Biochemist: The target is a putative transcriptional regulator from Pseudomonadota: MINYQNLKNFDAAEYLETKEDVLLFLNEAFSSRDTDHIVSAVESVLRSKPVRAMQGSGGNLKNVEQTFGEDRKPTLQTLICIAEALNSQLGLFPTDCTGAIS

The starting nanobody, numbered sequentially, is: QVQLQESGGGLVQPGGSLRLSCAASGFTSPVLPSNWVRQAPGEGREWVSSIVGARASTYYADSVKGRFTIARDNVKNTLYLLMDSLKSDDTAVYYCARPTFDSSRGGEWTLSWGQGTQVTVSS

Computed backbone of the complex, before any changes:
């Protein structure tokens, strides 16, 4: 049952159940071209169940906080570590030849 | 400002069909749950259906299972509810409730609600 009645404290991380969810969520944020959206998505992913499991003792992301920058924000190194832990890589993909798709 | 707009409601006879649509302006995510909720006159809101996750897992209230189908079109940023075998008990205002991202307030996800569309099932 999805809790649609809790409007004040919606946390996207609670709904990221699988690695596949995490990858789709991150890639959607990257395509938004909005820095606040991207930072928020990475922070949500770090709180999500599958990624938190990787931060435990012996996990692929146990030291991920060491990659954070000023103000404890994720950095490019944080993203690289997350991608590697998900058996994935960062990439650039062409957009429509006429520029941004609205 | 992200806005949700439902459409497709109307008057229909028992056994009839309708397709509801909910278009979003702004950023949504198919990974996060998108919901249909209804409210009959004099009653509280009743959860109807949700679609969530990369694999598009669907969930239905027992009262609509087998008759209603939730779907999404990520390209058009639109949520649908296909309603078949409508009964008088299905008469209600139908709302979509979808997580939306609002970058104007420093970036946060909130659960946004549309204005609703009336479905009336009457013989």
């Amino acid at each position: 049952m999805i809790n649609y009645q809790n409007l004040k404290n919606f946390d996207a991380a609670e709904y990221l159940e699988t690695k596949e969810d995490v990858l789709l969520f991150l890639n959607e944020a990257f395509s938004s071209r909005d820095t606040d959206h991207i930072v928020s998505a990475v922070e949500s992913v770090l709180r999500s169940k599958p990624v938190r499991a990787m931060q435990g003792s012996g996990g692929n992301l146990k030291n991920v906080e060491q990659t954070f920058g000023e103000d404890r924000k994720p950095t490019l190194q944080t993203l690289i570590c997350i991608a590697e832990a998900l058996n994935s890589q960062l990439g650039l993909f062409p957009t429509d030849c006429t520029g941004a798709i609205s | 400002q992200v806005q949700l707009q439902e459409s497709g409601g109307g008057l229909v006879q028992p056994g009839g069909s309708l397709r509801l649509s909910c278009a979003a302006s702004g950023f949504t995510s198919p990974v996060l749950p998108s919901n249909w909720v209804r409210q009959a006159p004099g009653e509280g809101r009743e959860w109807v259906s949700s679609i969530v996750g990369a694999r598009a897992s669907t969930y239905y209230a027992d009262s609509v299972k087998g008759r209603f189908t939730i779907a999404r079109d990520n390209v058009k940023n639109t949520l649908y509810l296909l309603m078949d075998s409508l009964k008088s008990d299905d008469t209600a205002v139908y709302y979509c409730a979808r997580p939306t991202f609002d970058s104007s307030r420093g970036g946060e996800w909130t659960l946004s609600w549309g204005q609703g569309t009336q479905v009336t099932v009457s013989s």

Structural biologist: All structures and binding outcomes here are computed, with nothing measured.

Biochemist: What happens in the first trial, with F101Q and W109Y in CDR3?

Structural biologist: Phe101 touches target Asp36, His37 and Ser40, and Trp109 touches target Phe10, Ala12, Phe25 and His37. The pair is predicted to be tolerated, without gain, so the starting design remains the parent. Gln101 hydrogen-bonds to target Asp34 and Tyr109 to target His37, perhaps offsetting lost packing.

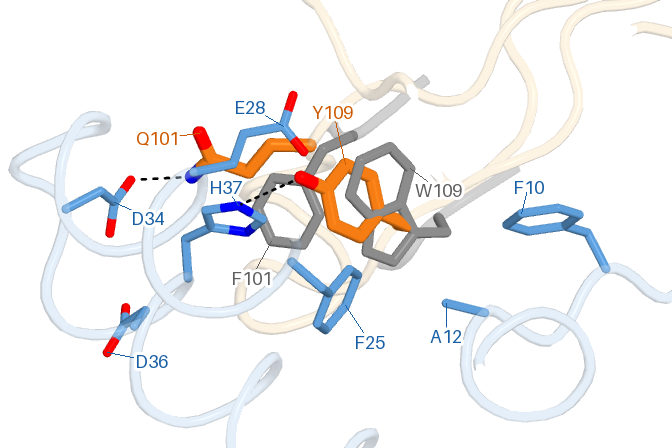
F101Q and W109Y near target Phe25, Asp34 and His37, with old side chains gray, new ones orange and target residues blue. Throughout, dashed lines are the polar contacts of just the one model drawn; some don't hold up in repeat predictions, and the text doesn't count them.

Biochemist: And S50G in CDR2 with P99N in CDR3?

Structural biologist: Ser50 grazes target Ile2, while Pro99 rests against target Phe10. This design underperforms in silico and is dropped. Both contacts persist, leaving the decline unexplained.

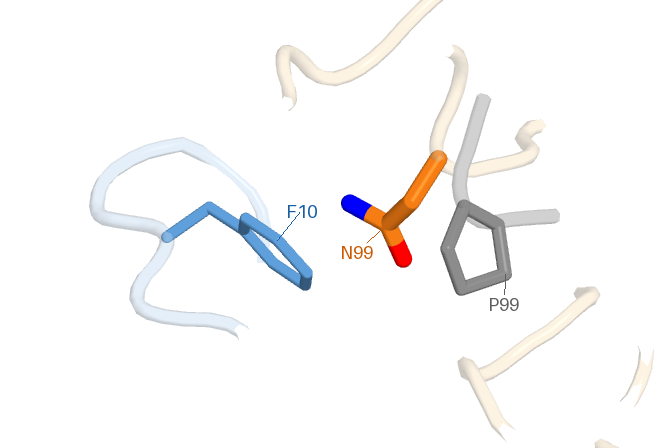
P99N beside target Phe10.

Biochemist: What about V52R in CDR2 with P99A?

Structural biologist: Val52 has no consistent partner, and Pro99 meets target Phe10. The pair is predicted to boost binding and gives the new parent. Arg52 forms a salt bridge with target Glu17, while Ala99 keeps the Phe10 contact. The charge pairing plausibly helps, though neither swap is tested alone.

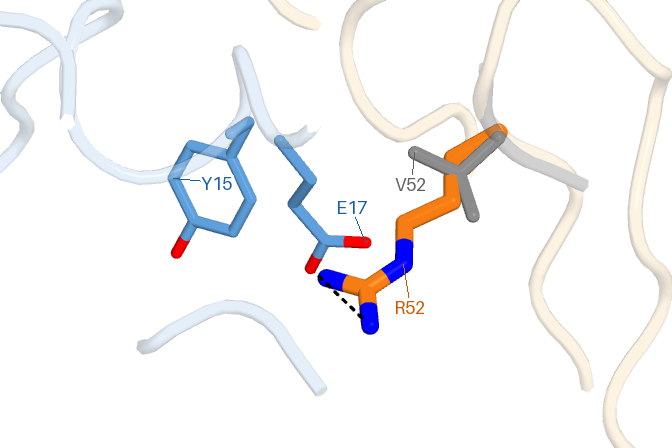
V52R near target Tyr15 and Glu17.

Biochemist: How does A54L in CDR2 fare?

Structural biologist: Ala54 touches target Glu20, and its backbone hydrogen-bonds to target Asp21. Leucine is predicted to diminish binding, so alanine stays. Leu54 reaches target Leu24, but the backbone bond disappears, as does binder Arg55's salt bridge to target Glu20. Extra bulk may displace the loop.

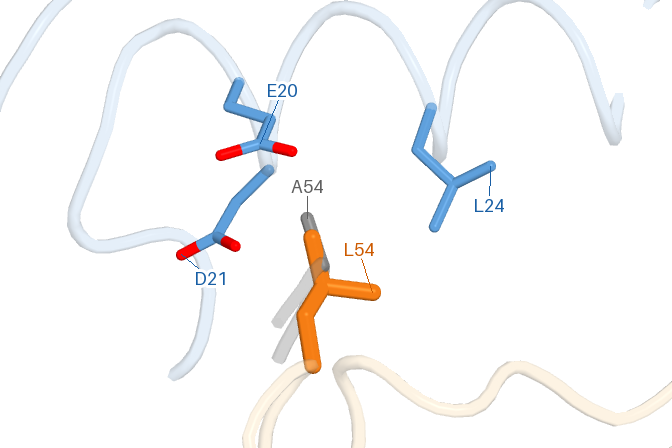
A54L among target Glu20, Asp21 and Leu24.

Biochemist: And S29N in CDR1?

Structural biologist: Ser29 lies against target Phe25 and hydrogen-bonds to target Glu28. The swap is predicted to be advantageous and is kept. Asn29 touches both and bonds to the Phe25 backbone, while binder Pro30 and Val31 gain contacts with target Leu24 and Phe25, respectively. The loop may sit more snugly.

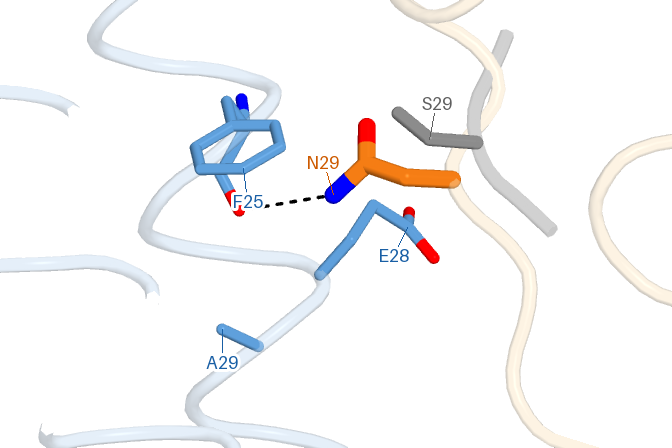
S29N near target Phe25, Glu28 and Ala29.

Biochemist: What does A54R do?

Structural biologist: In this parent, Ala54 touches target Glu20 and Leu24 and bonds to target Asp21. Arginine is predicted to be severely damaging and is rejected. Despite the nearby acids, it keeps only the Leu24 contact. As with leucine, the backbone bond goes, suggesting that size matters more than charge here.

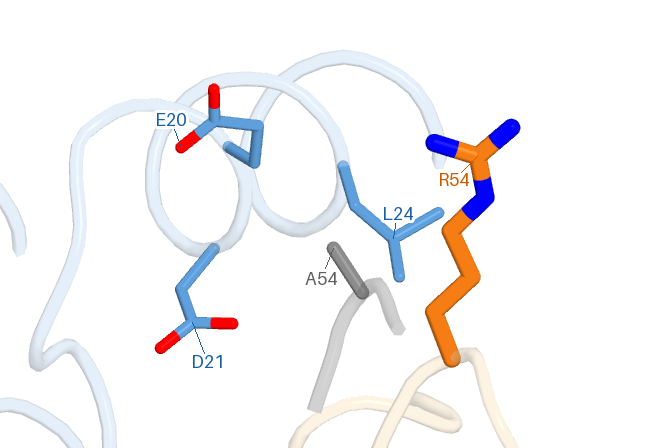
A54R among target Glu20, Asp21 and Leu24.

Biochemist: And P30H in CDR1?

Structural biologist: Pro30 rests on target Leu24 and Glu28. The prediction is essentially unchanged, and the parent stays. His30 hydrogen-bonds to Glu28 through backbone and side chain, possibly compensating for the lost Leu24 contact.

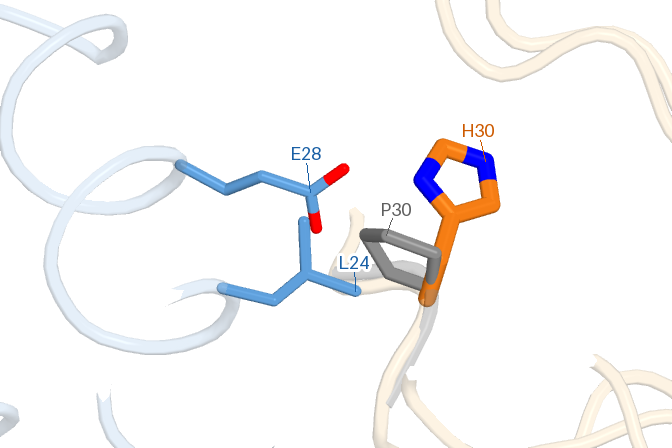
P30H beside target Leu24 and Glu28.

Biochemist: What about Y59H in CDR2?

Structural biologist: Tyr59 touches target Met1. Histidine is predicted to be tolerated but is not adopted. It finds no lasting partner, so the Met1 contact probably contributes little.

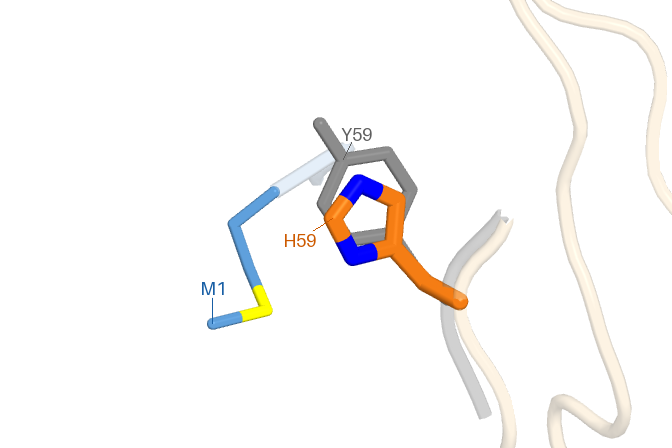
Y59H with target Met1.

Biochemist: How do V31F and N35W fare together in CDR1?

Structural biologist: Val31 nestles among target Leu16, Asp21, Leu24 and Phe25, while Asn35 only brushes target Ile2. The pair underperforms badly in silico and is discarded. No reliable binding arrangement emerges, so new contacts cannot be assigned. Crowding is plausible, but either swap could be responsible.

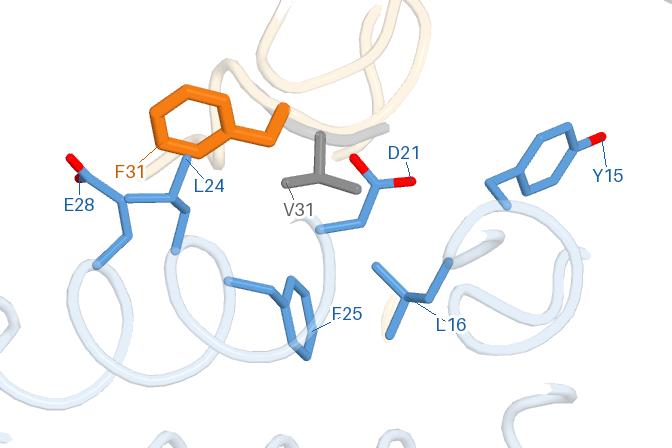
V31F with target Leu16, Asp21, Leu24 and Phe25.

Biochemist: And N29S with L111D in CDR3?

Structural biologist: Asn29 contacts target Phe25 and Glu28, and Leu111 meets target Leu7. Together the swaps are predicted to diminish binding sharply, so neither is kept. Ser29 trades the bond to Phe25's backbone for one to Glu28, and Asp111 still touches Leu7. Placing a charge against leucine is probably costly, but this trial also undoes an earlier gain.

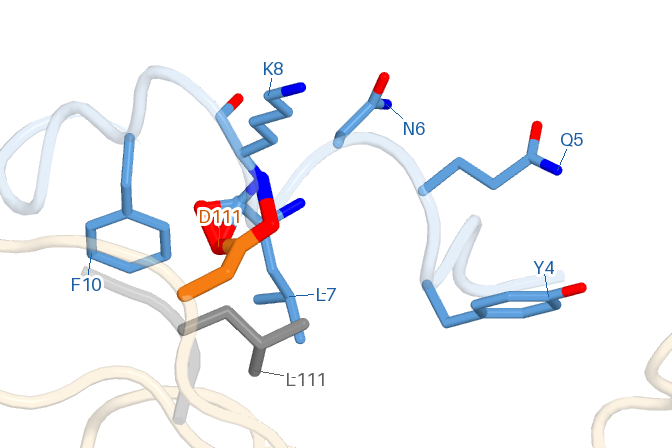
L111D near target Tyr4, Leu7 and Phe10.

Biochemist: What about P33V in CDR1 with Y59R?

Structural biologist: Pro33 touches target Ile2 and Tyr15, and Tyr59 touches target Met1. The combination is predicted to be damaging, and the parent stands. Val33 keeps only Tyr15, and Arg59 has no stable contact. Since losing Met1 is tolerated with His59, suspicion falls on removing the proline, though arginine's charge could also matter.

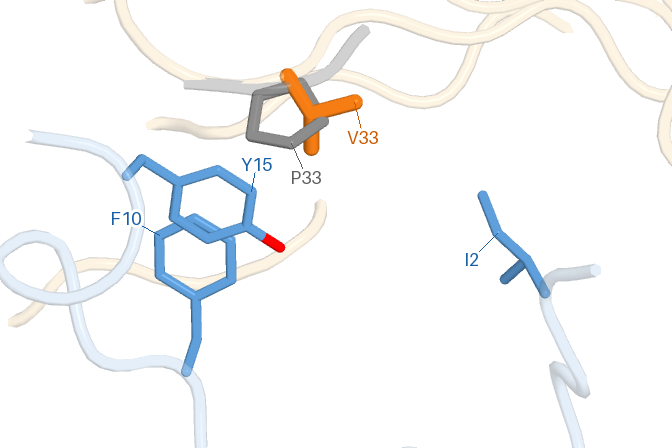
P33V near target Ile2, Phe10 and Tyr15.

Biochemist: And P30K?

Structural biologist: Pro30 again starts against target Leu24 and Glu28. Lysine comes out level in silico and is not retained. It makes a salt bridge and a backbone hydrogen bond with Glu28, but leaves Leu24, and neighbouring contacts rearrange. As with histidine, polar gains may simply balance packing losses.

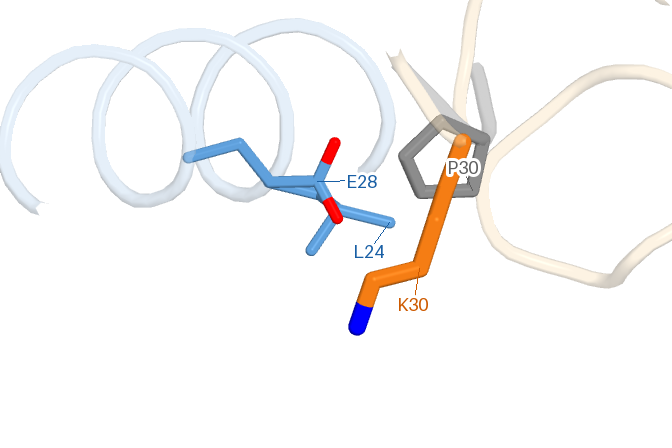
P30K beside target Leu24 and Glu28.

Biochemist: What does N29F do?

Structural biologist: Asn29 touches target Phe25 and Glu28 and bonds to the Phe25 backbone. Phenylalanine underperforms in silico, so asparagine stays. Phe29 adds a contact with target Ala29 but loses the bond, and binder Pro30 leaves target Leu24. The ring may be too large for the loop to settle as before.

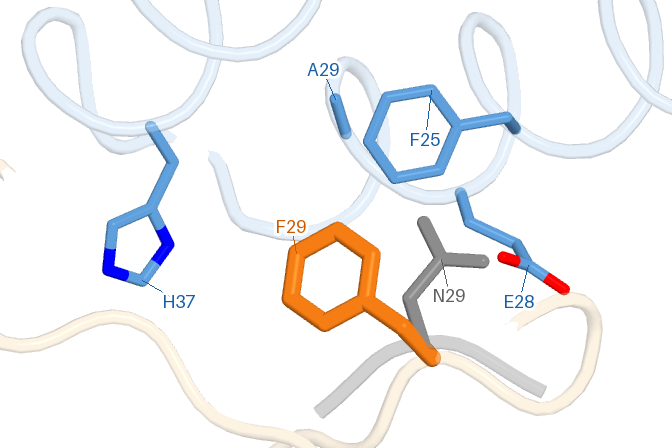
N29F among target Phe25, Glu28, Ala29 and His37.

Biochemist: And N29D?

Structural biologist: Starting from the same Asn29 contacts, this swap is predicted to be tolerated, leaving the parent in place. Asp29 touches target Phe25 and Glu28 without the backbone bond. Asparagine's advantage over serine and phenylalanine may therefore owe more to size and shape than to that bond.

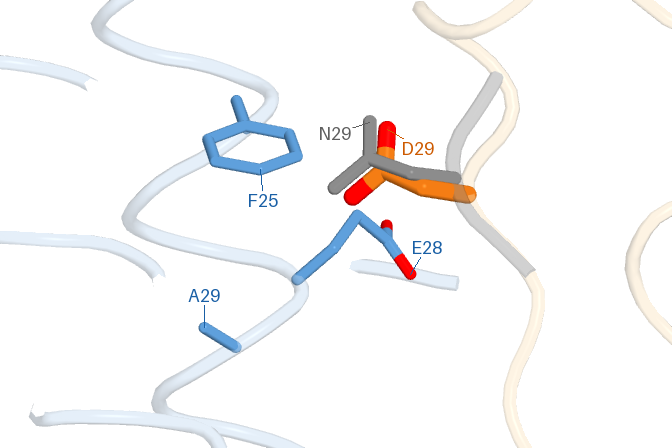
N29D near target Phe25, Glu28 and Ala29.

Biochemist: How does T28I in CDR1 fare?

Structural biologist: Thr28 makes no sustained contact with the target. The variant outperforms the parent in silico and replaces it. Ile28 has no steady partner either. Binder Phe27 gains target Glu28, while binder Asn29, Pro30 and Val31 lose some packing. An effect on loop shape is possible, but the contacts do not explain the gain.

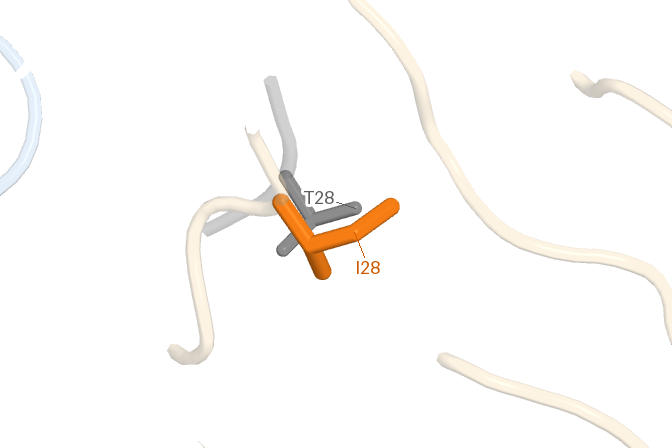
T28I, with no target residue close enough to draw.

Biochemist: And S103E with L111I in CDR3?

Structural biologist: Ser103 skims target Asp34, and Leu111 now only brushes target Leu7 and Phe10. The pair is predicted to be neutral and is not kept. Ile111 settles against target Ile2, Leu7 and Phe10, while Glu103 brings negative charge close to Asp34. Better packing and repulsion may cancel.

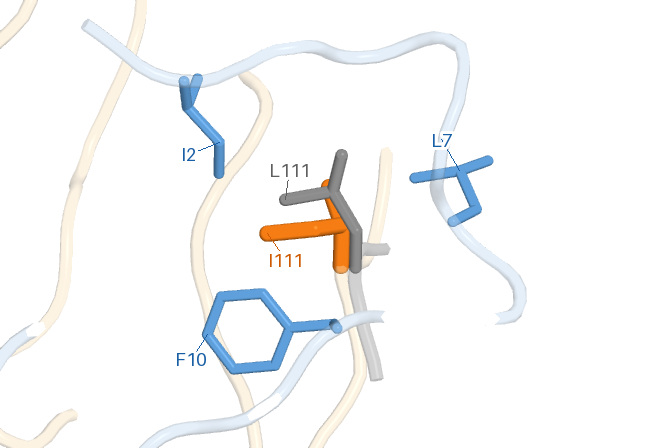
L111I among target Ile2, Leu7 and Phe10.

Biochemist: Which design is best overall?

Structural biologist: The one carrying T28I, S29N, V52R and P99A, which far outperforms the start in silico and has a confidently predicted interface: QVQLQESGGGLVQPGGSLRLSCAASGFINPVLPSNWVRQAPGEGREWVSSIRGARASTYYADSVKGRFTIARDNVKNTLYLLMDSLKSDDTAVYYCARATFDSSRGGEWTLSWGQGTQVTVSS

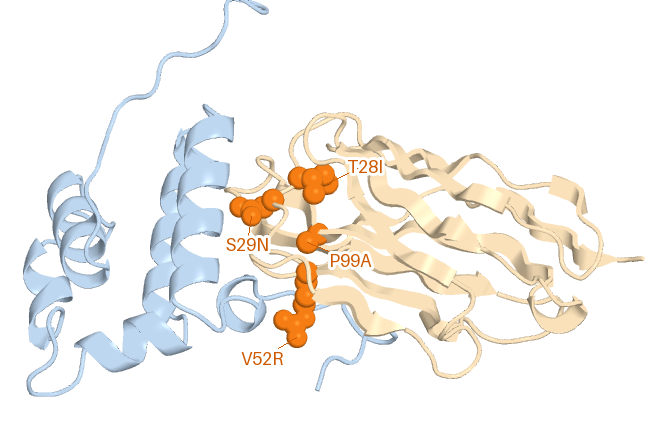
The final complex, with the target pale blue, the binder pale orange and side chains that differ from the start as orange spheres.

Biochemist: So what does this target want from a binder?

Structural biologist: The predictions favor nonpolar cover for target Phe10, Ala12, Tyr15, Leu24 and Phe25, supplied by binder Val31, Leu32, Pro33, Ala99 and Trp109. Binder Phe27 and Phe101 meet target His37, although glutamine at 101 with tyrosine at 109 is tolerated. The target's acidic Glu17 and Glu20 pair with binder Arg52 and Arg55.

On the binder, they also favor small alanine at 54, preserving the backbone bond to target Asp21, a compact asparagine or aspartate at 29, and isoleucine at 28. Position 30 is permissive. They argue against bulk at 29 and 54 and, less certainly because those swaps come in pairs, against large aromatics at 31 and 35, replacing Pro33, or an acid at 111.